Biochemist: The target is an archaeal thioesterase, with this sequence: MSTDVSDVSDDSDYDYEVELEVRLRDIDFMGHVNNATYATYLEQAREAFFRDALGVSLVDTGTVLVNLEIDYVRPIAADSDVTVAVDVPELGDSSLPLEYEIRADGRRAATASTVQVVRDPDTGDSVPLPDEWRSRIETHWE

The starting minibinder is: SLIAAAERRAEEYRRIAEAYGPMLASGDPRIEALYLQYRAYTRIYQLLVRQLKRAGSRGEQEALVREFDEVLAEWERQFAQ

Co-folded model of the target and the binder:
């Protein structure tokens, strides 16, 4: 049995997971998921997280994505079962950081992080996260 | 059936790719290109099989085949370069 940590996902602290469907259009001529598509998988996972954990549609939230980082670990083959684990490390006053692990057939394919902020659409100023989101996230993690 | 046809194609390409696998030790770039090409076809047909099996209607299956044909057409343009 391999004990190489880079090949085995560390899923012990991720509270939310979602299974995603690999589409034919995701696949490049090498038979792997296109690297740009990984960001799309993160967005799908984020949408599912908002719906399932926060009870809201991501598009209705007024959030703006201000940071996206992806570390590519291994290619995702077209015939893989893909899941994304999502974790909320520490809430800011107006910011929602998320951390992700993309898994292919149970093995780590990428890790990623995003930061979203809520802004007042009229002023552009940052506004605090809704109290309900903070409550739901803290209950879910605690 | 569409599923059986896709399964046969996936298996055909898989067998061809496997035949090239041992030959990779030669270091010949033409052999490597053929191996990778057949492996890519194997993988996309296997994905098509999975999606056809999950489809809930003939209309969904037909849409999947159209999407598949578009992907392969794009691949053929890239291979021609």
């Amino acid at each position: 049995m391999s004990t190489d940590v880079s090949d085995v996902s560390d899923d012990s602290d991720y509270d939310y997971e979602v299974e995603l469907e690999v589409r034919l259009r995701d696949i490049d001529f090498m038979g792997h998921v296109n690297n740009a598509t990984y960001a799309t998988y993160l967005e799908q996972a984020r949408e599912a997280f908002f719906r399932d954990a926060l009870g809201v549609s991501l598009v209705d939230t007024g959030t703006v994505l201000v940071n996206l980082e992806i570390d590519y670990v291994r290619p995702i083959a077209a015939d893989s079962d893909v899941t994304v684990a999502v974790d909320v490390p520490e809430l800011g006053d107006s910011s929602l950081p998320l951390e992700y692990e993309i898994r292919a057939d149970g093995r780590r394919a990428a890790t990623a992080s995003t930061v979203q902020v809520v802004r007042d659409p009229d002023t552009g100023d940052s506004v605090p996260l809704p109290d309900e989101w903070r409550s739901r996230i803290e209950t879910h993690w605690e | 059936s569409l599923i059986a046809a896709a399964e046969r194609r996936a298996e055909e390409y898989r067998r061809i790719a496997e035949a090239y696998g041992p030959m990779l030790a030669s270091g010949d770039p033409r052999i490597e290109a053929l191996y990778l090409q057949y492996r890519a076809y194997t993988r996309i047909y296997q994905l098509l099989v999975r999606q056809l099996k999950r489809a809930g209607s003939r209309g969904e299956q037909e849409a999947l085949v159209r999407e598949f044909d578009e992907v392969l057409a794009e691949w053929e343009r890239q291979f021609a370069q």

Structural biologist: All the structures and binding effects here are computed, not measured.

Biochemist: The binder's W75, on helix 3, rests against the target's I27, D28 and F29. What is the expected affinity change for W75M?

Structural biologist: An increase, so this becomes the current lead. Methionine keeps only F29, while the binder's F79 picks up the target's M30. A slimmer, flexible side chain may let the helix settle better against this loop.

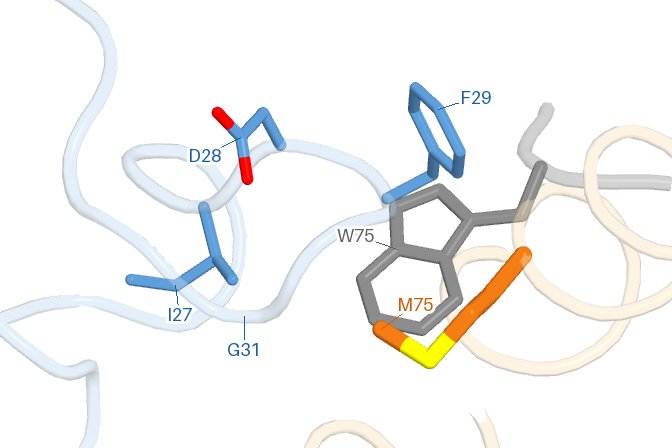
W75M, with the old side chain in gray, the new one in orange and target residues I27, D28, F29 and G31 in blue. Here and below, any dashes link polar atoms that lie close in one sampled model; the text goes by what most predictions agree on, which may be fewer bonds.

Biochemist: On binder helix 2, R43 touches the target's G31 and A77 and hydrogen-bonds to H32. Would you keep R43N or drop it?

Structural biologist: Drop it; predicted binding suffers. Asparagine only grazes the target and loses the hydrogen bond, probably because it is too short.

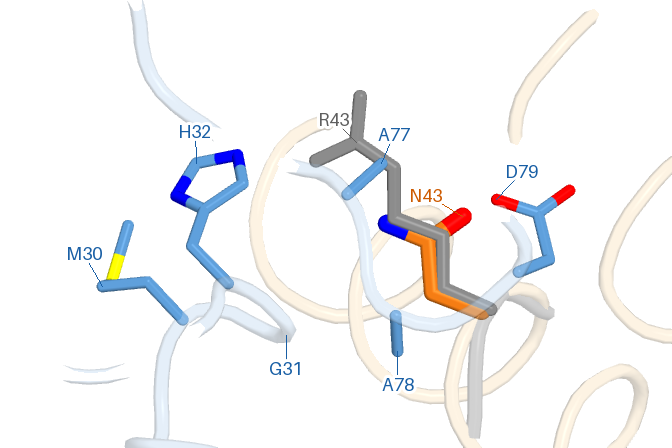
R43N beside target residues G31, H32 and A77.

Biochemist: The binder's Q46 lies against the target's D79. Is Q46R an improvement or a regression over the current lead?

Structural biologist: A predicted improvement, and it carries forward. Arginine keeps that contact and adds a salt bridge, while the binder's R43 also reaches the target's D79. Positive charge likely suits this acidic loop.

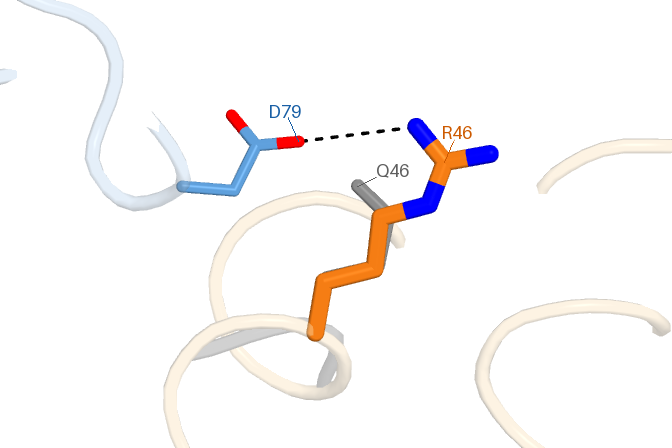
Q46R beside target residue D79.

Biochemist: The binder's R50 hydrogen-bonds to the target backbone at D79 and S80 and forms a salt bridge with D81. Quick check on R50P: gain, loss or wash?

Structural biologist: A predicted loss. Proline makes no lasting contact with the target. It has neither the charge nor the hydrogen-bond donors, and it may also distort helix 2.

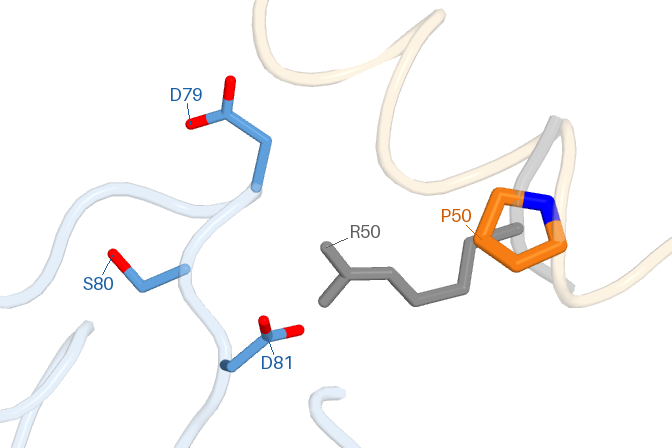
R50P with target residues D79, S80 and D81.

Biochemist: Q37, on binder helix 2, has no stable contact with the target. What happens to binding with Q37R?

Structural biologist: It is predicted to stay roughly unchanged, so the current lead stands. Arginine finds no partner either, although a salt bridge appears between the binder's R54 and the target's E21.

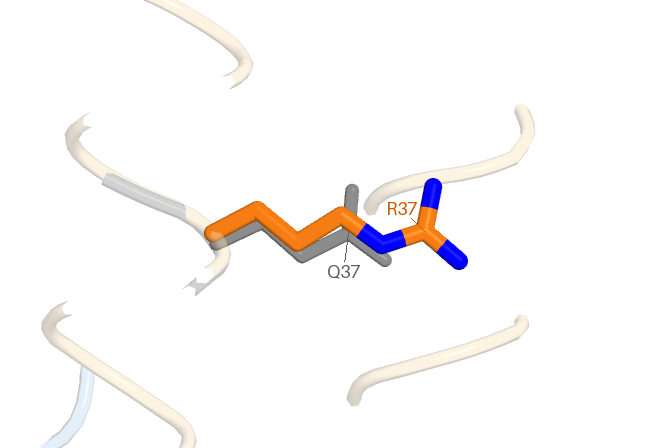
Q37R, with no target residue close enough to draw.

Biochemist: The binder's M75 leans on the target's F29. How is affinity expected to change with M75L?

Structural biologist: It falls sharply. Leucine still touches F29, but the binder's F79 loses the target's M30, and the binder's E67 loses its hydrogen bond to the target's R25 backbone. Branching may fit poorly here, though the contacts don't fully explain so large a drop.

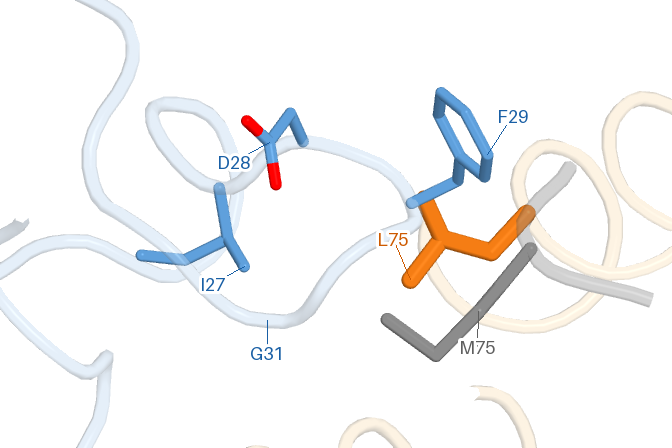
M75L with target residues I27, D28, F29 and G31.

Biochemist: Further along helix 3, the binder's F79 sits against the target's F29 and M30. Keep F79W or drop it?

Structural biologist: Keep it; modelled binding improves, making this the current lead. Tryptophan preserves that packing and hydrogen-bonds to the target's F29 backbone. Its ring NH, which phenylalanine lacks, probably accounts for the gain.

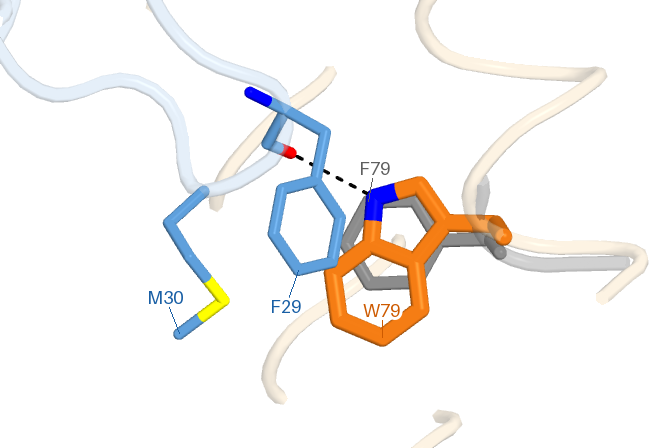
F79W beside target residues F29 and M30.

Biochemist: L47, on binder helix 2, nestles among the target's V22, L24, I27 and A78. Is L47D an improvement or a regression?

Structural biologist: A large predicted regression. The binder can no longer be placed reliably on the target. Burying a negative charge among those nonpolar residues is likely very costly.

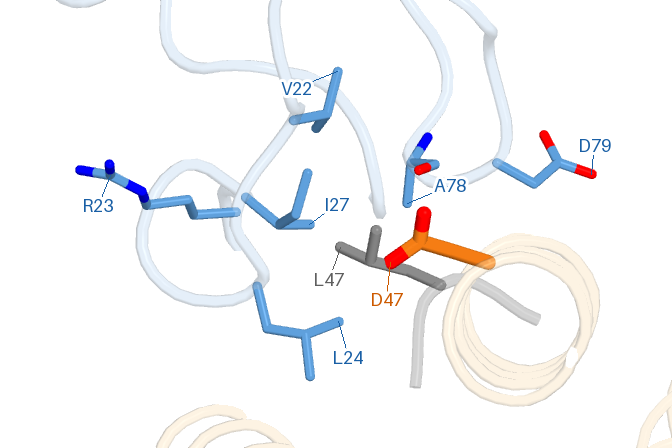
L47D with target residues V22, L24, I27 and A78.

Biochemist: Q78, near the end of binder helix 3, touches the target's F29. Is Q78I a gain, a loss or a wash?

Structural biologist: A wash in the predictions, so glutamine stays. Isoleucine touches the same residue, which suggests that extra hydrophobicity adds little here.

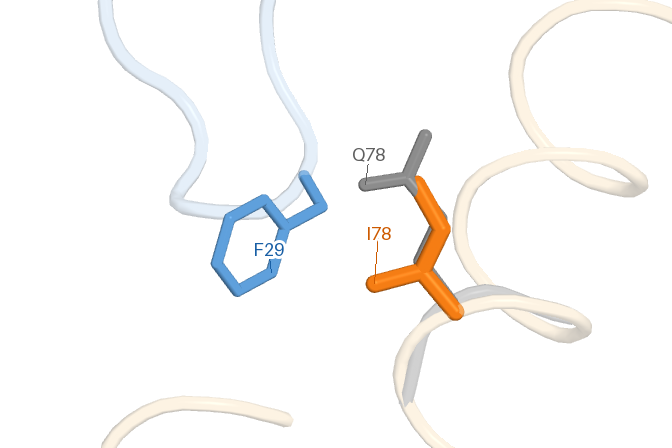
Q78I beside target residue F29.

Biochemist: R58, on binder helix 3, makes no lasting target contact. What happens if we go with R58A?

Structural biologist: Computed binding hardly moves, and the change isn't adopted. Alanine doesn't engage the target either, so this side chain probably matters little to the interface.

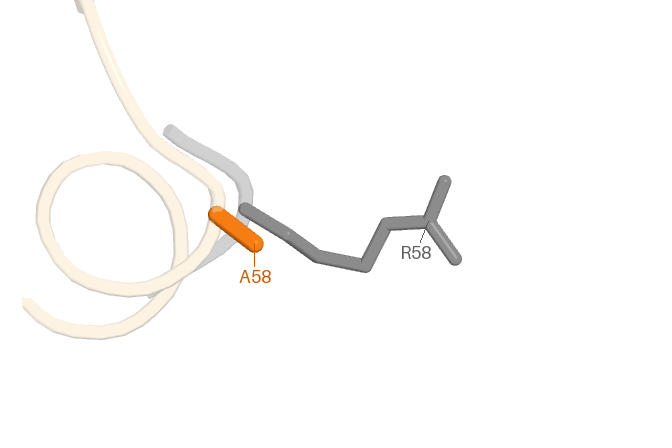
R58A, with no target residue near enough to show.

Biochemist: The binder's Q51, on helix 2, hydrogen-bonds to the target's V22 backbone and touches L24. What affinity change is expected for Q51N?

Structural biologist: None to speak of, so the current lead stays. The shorter amide gives up L24 but retains the hydrogen bond, which may be the more important interaction.

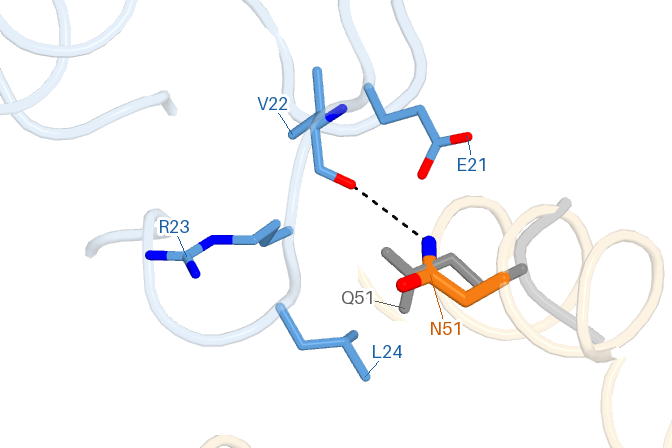
Q51N with target residues E21, V22, R23 and L24.

Biochemist: The binder's Q61, on helix 3, has no consistent partner on the target. Would you keep Q61R?

Structural biologist: Either way; predicted binding barely shifts, and glutamine remains. Arginine also stays clear of the target, so its charge presumably has nothing to pair with there.

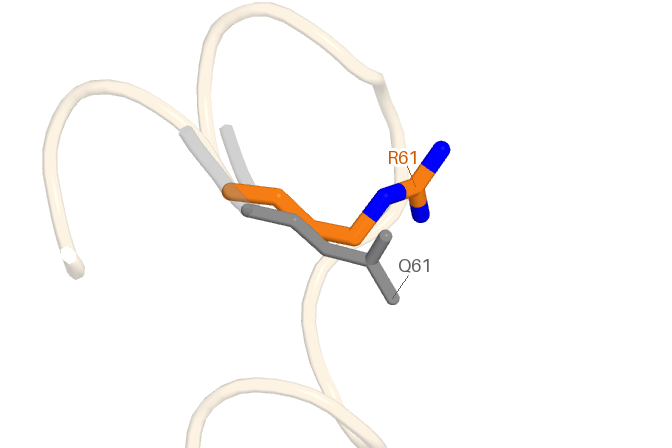
Q61R, with no target residue within drawing range.

Biochemist: Back to the binder's Q51, which contacts the target's V22 backbone and L24. Is Q51F an improvement or a regression?

Structural biologist: A predicted regression. The ring lies against the target's E21 and L24 but cannot hydrogen-bond to V22. Since asparagine is tolerated, that missing bond is the likely cause, though bulk may contribute.

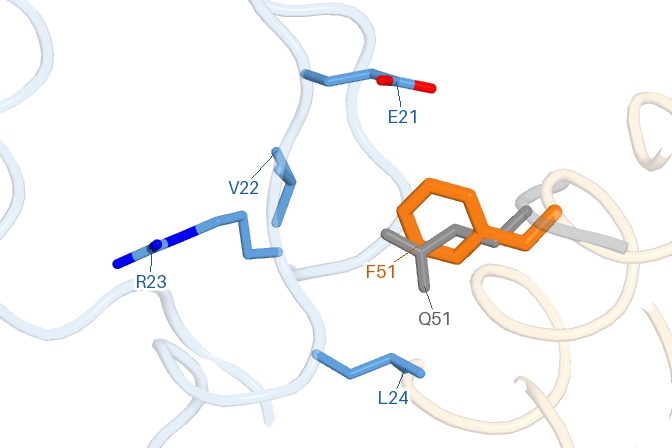
Q51F with target residues E21, V22, R23 and L24.

Biochemist: The binder's L47 fills the patch formed by the target's V22, L24, I27 and A78. L47W: gain, loss or wash?

Structural biologist: A computed loss. Tryptophan keeps those contacts, adds the target's R23 and hydrogen-bonds to the V22 backbone. But its binder neighbours pay: I44 loses the target's L24, R46 its salt bridge, and Q51 its hydrogen bond. The large ring probably pushes them out of position.

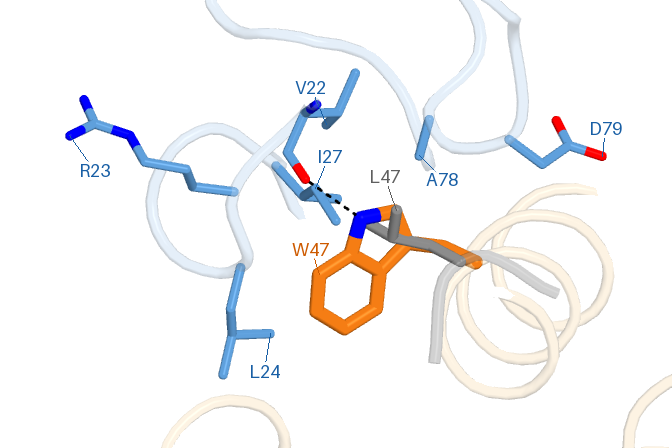
L47W among target residues V22, R23, L24, I27 and A78.

Biochemist: The binder's R50 holds the target's D79 and S80 backbone and pairs with D81. What happens to binding with R50K?

Structural biologist: Nothing much is predicted to change, so arginine stays. Lysine makes the same hydrogen bonds and salt bridge, suggesting that either long, positive side chain serves.

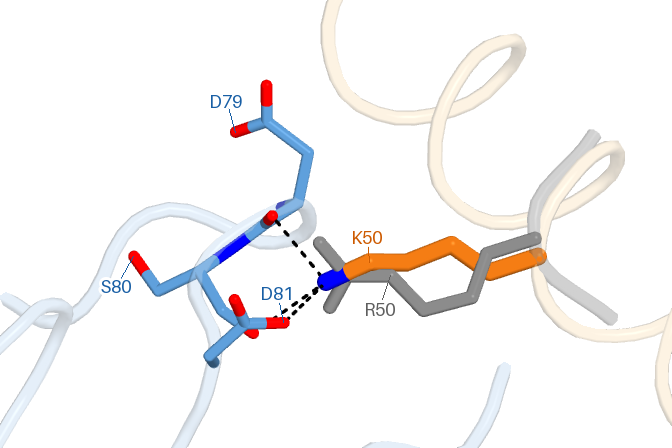
R50K with target residues D79, S80 and D81.

Biochemist: E67, on binder helix 3, touches the target's L24 and R25 and forms a salt bridge with the latter. What is the expected affinity change for E67W?

Structural biologist: A decrease. Tryptophan touches both residues but cannot form the salt bridge. The binder's E70 also loses its bridge to the target's R25, and the binder's V71 loses the target's L24. Bulk apparently cannot replace charge pairing here.

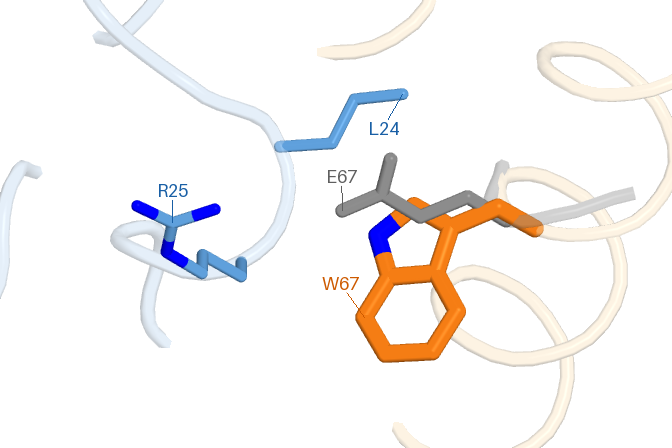
E67W beside target residues L24 and R25.

Biochemist: In the current lead, M75 touches the target's F29. Would you keep or drop M75W, which restores the starting residue?

Structural biologist: Drop it; modelled binding weakens. Tryptophan spreads across the target's I27, D28, F29 and G31, while the binder's V71 loses the target's L24. The broader contact may come at the expense of how helix 3 sits.

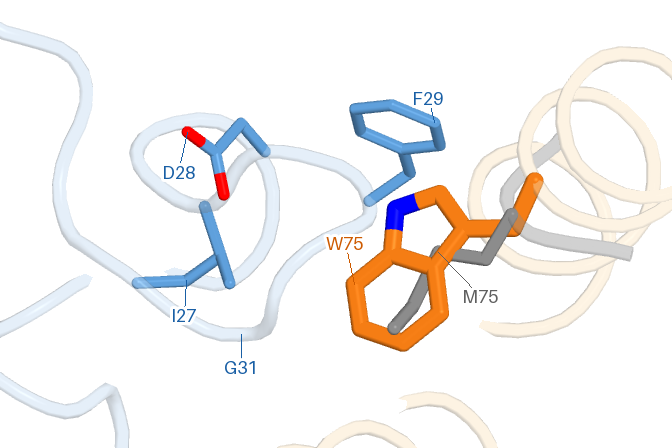
M75W with target residues I27, D28, F29 and G31.

Biochemist: Which variant comes out best overall?

Structural biologist: Q46R+W75M+F79W, which is predicted to bind far better than the start, with a confidently modelled interface. Its sequence is: SLIAAAERRAEEYRRIAEAYGPMLASGDPRIEALYLQYRAYTRIYRLLVRQLKRAGSRGEQEALVREFDEVLAEMERQWAQ

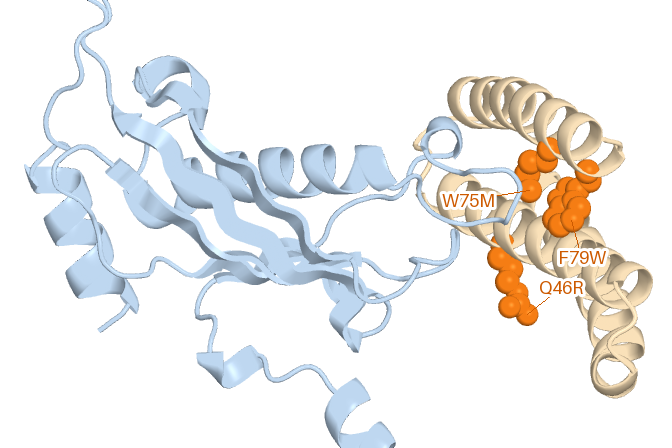
The final complex, with the target in pale blue, the binder in pale orange and the side chains changed by Q46R+W75M+F79W as orange spheres.

Biochemist: So what does this target want from a binder?

Structural biologist: The predictions favor a snug nonpolar centre flanked by matched charges. The binder's I44, L47, F68 and V71 cover the patch around the target's L24 and I27, and leucine at 47 does better than either a bulky ring or an acid. The target's F29 and M30 are met by the binder's L36, A40, Q78, a flexible methionine at 75, and a tryptophan at 79 that both packs and hydrogen-bonds.

Around that centre, they favor arginine at binder position 43 to reach the target's H32, and arginine at 46 with arginine or lysine at 50 for the target's acidic D79 and D81. An amide at binder position 51 suits the target's V22 backbone, and the binder's E67 and E70 pair with the target's R25.

On the binder, they argue against aspartate or tryptophan at 47, leucine or tryptophan at 75, asparagine at 43, proline at 50, and trading the polar interactions at 51 or 67 for aromatic bulk. Changes away from the interface, at 37, 58 and 61, make little predicted difference, and a larger side chain is a poor bargain when it costs its neighbours their contacts.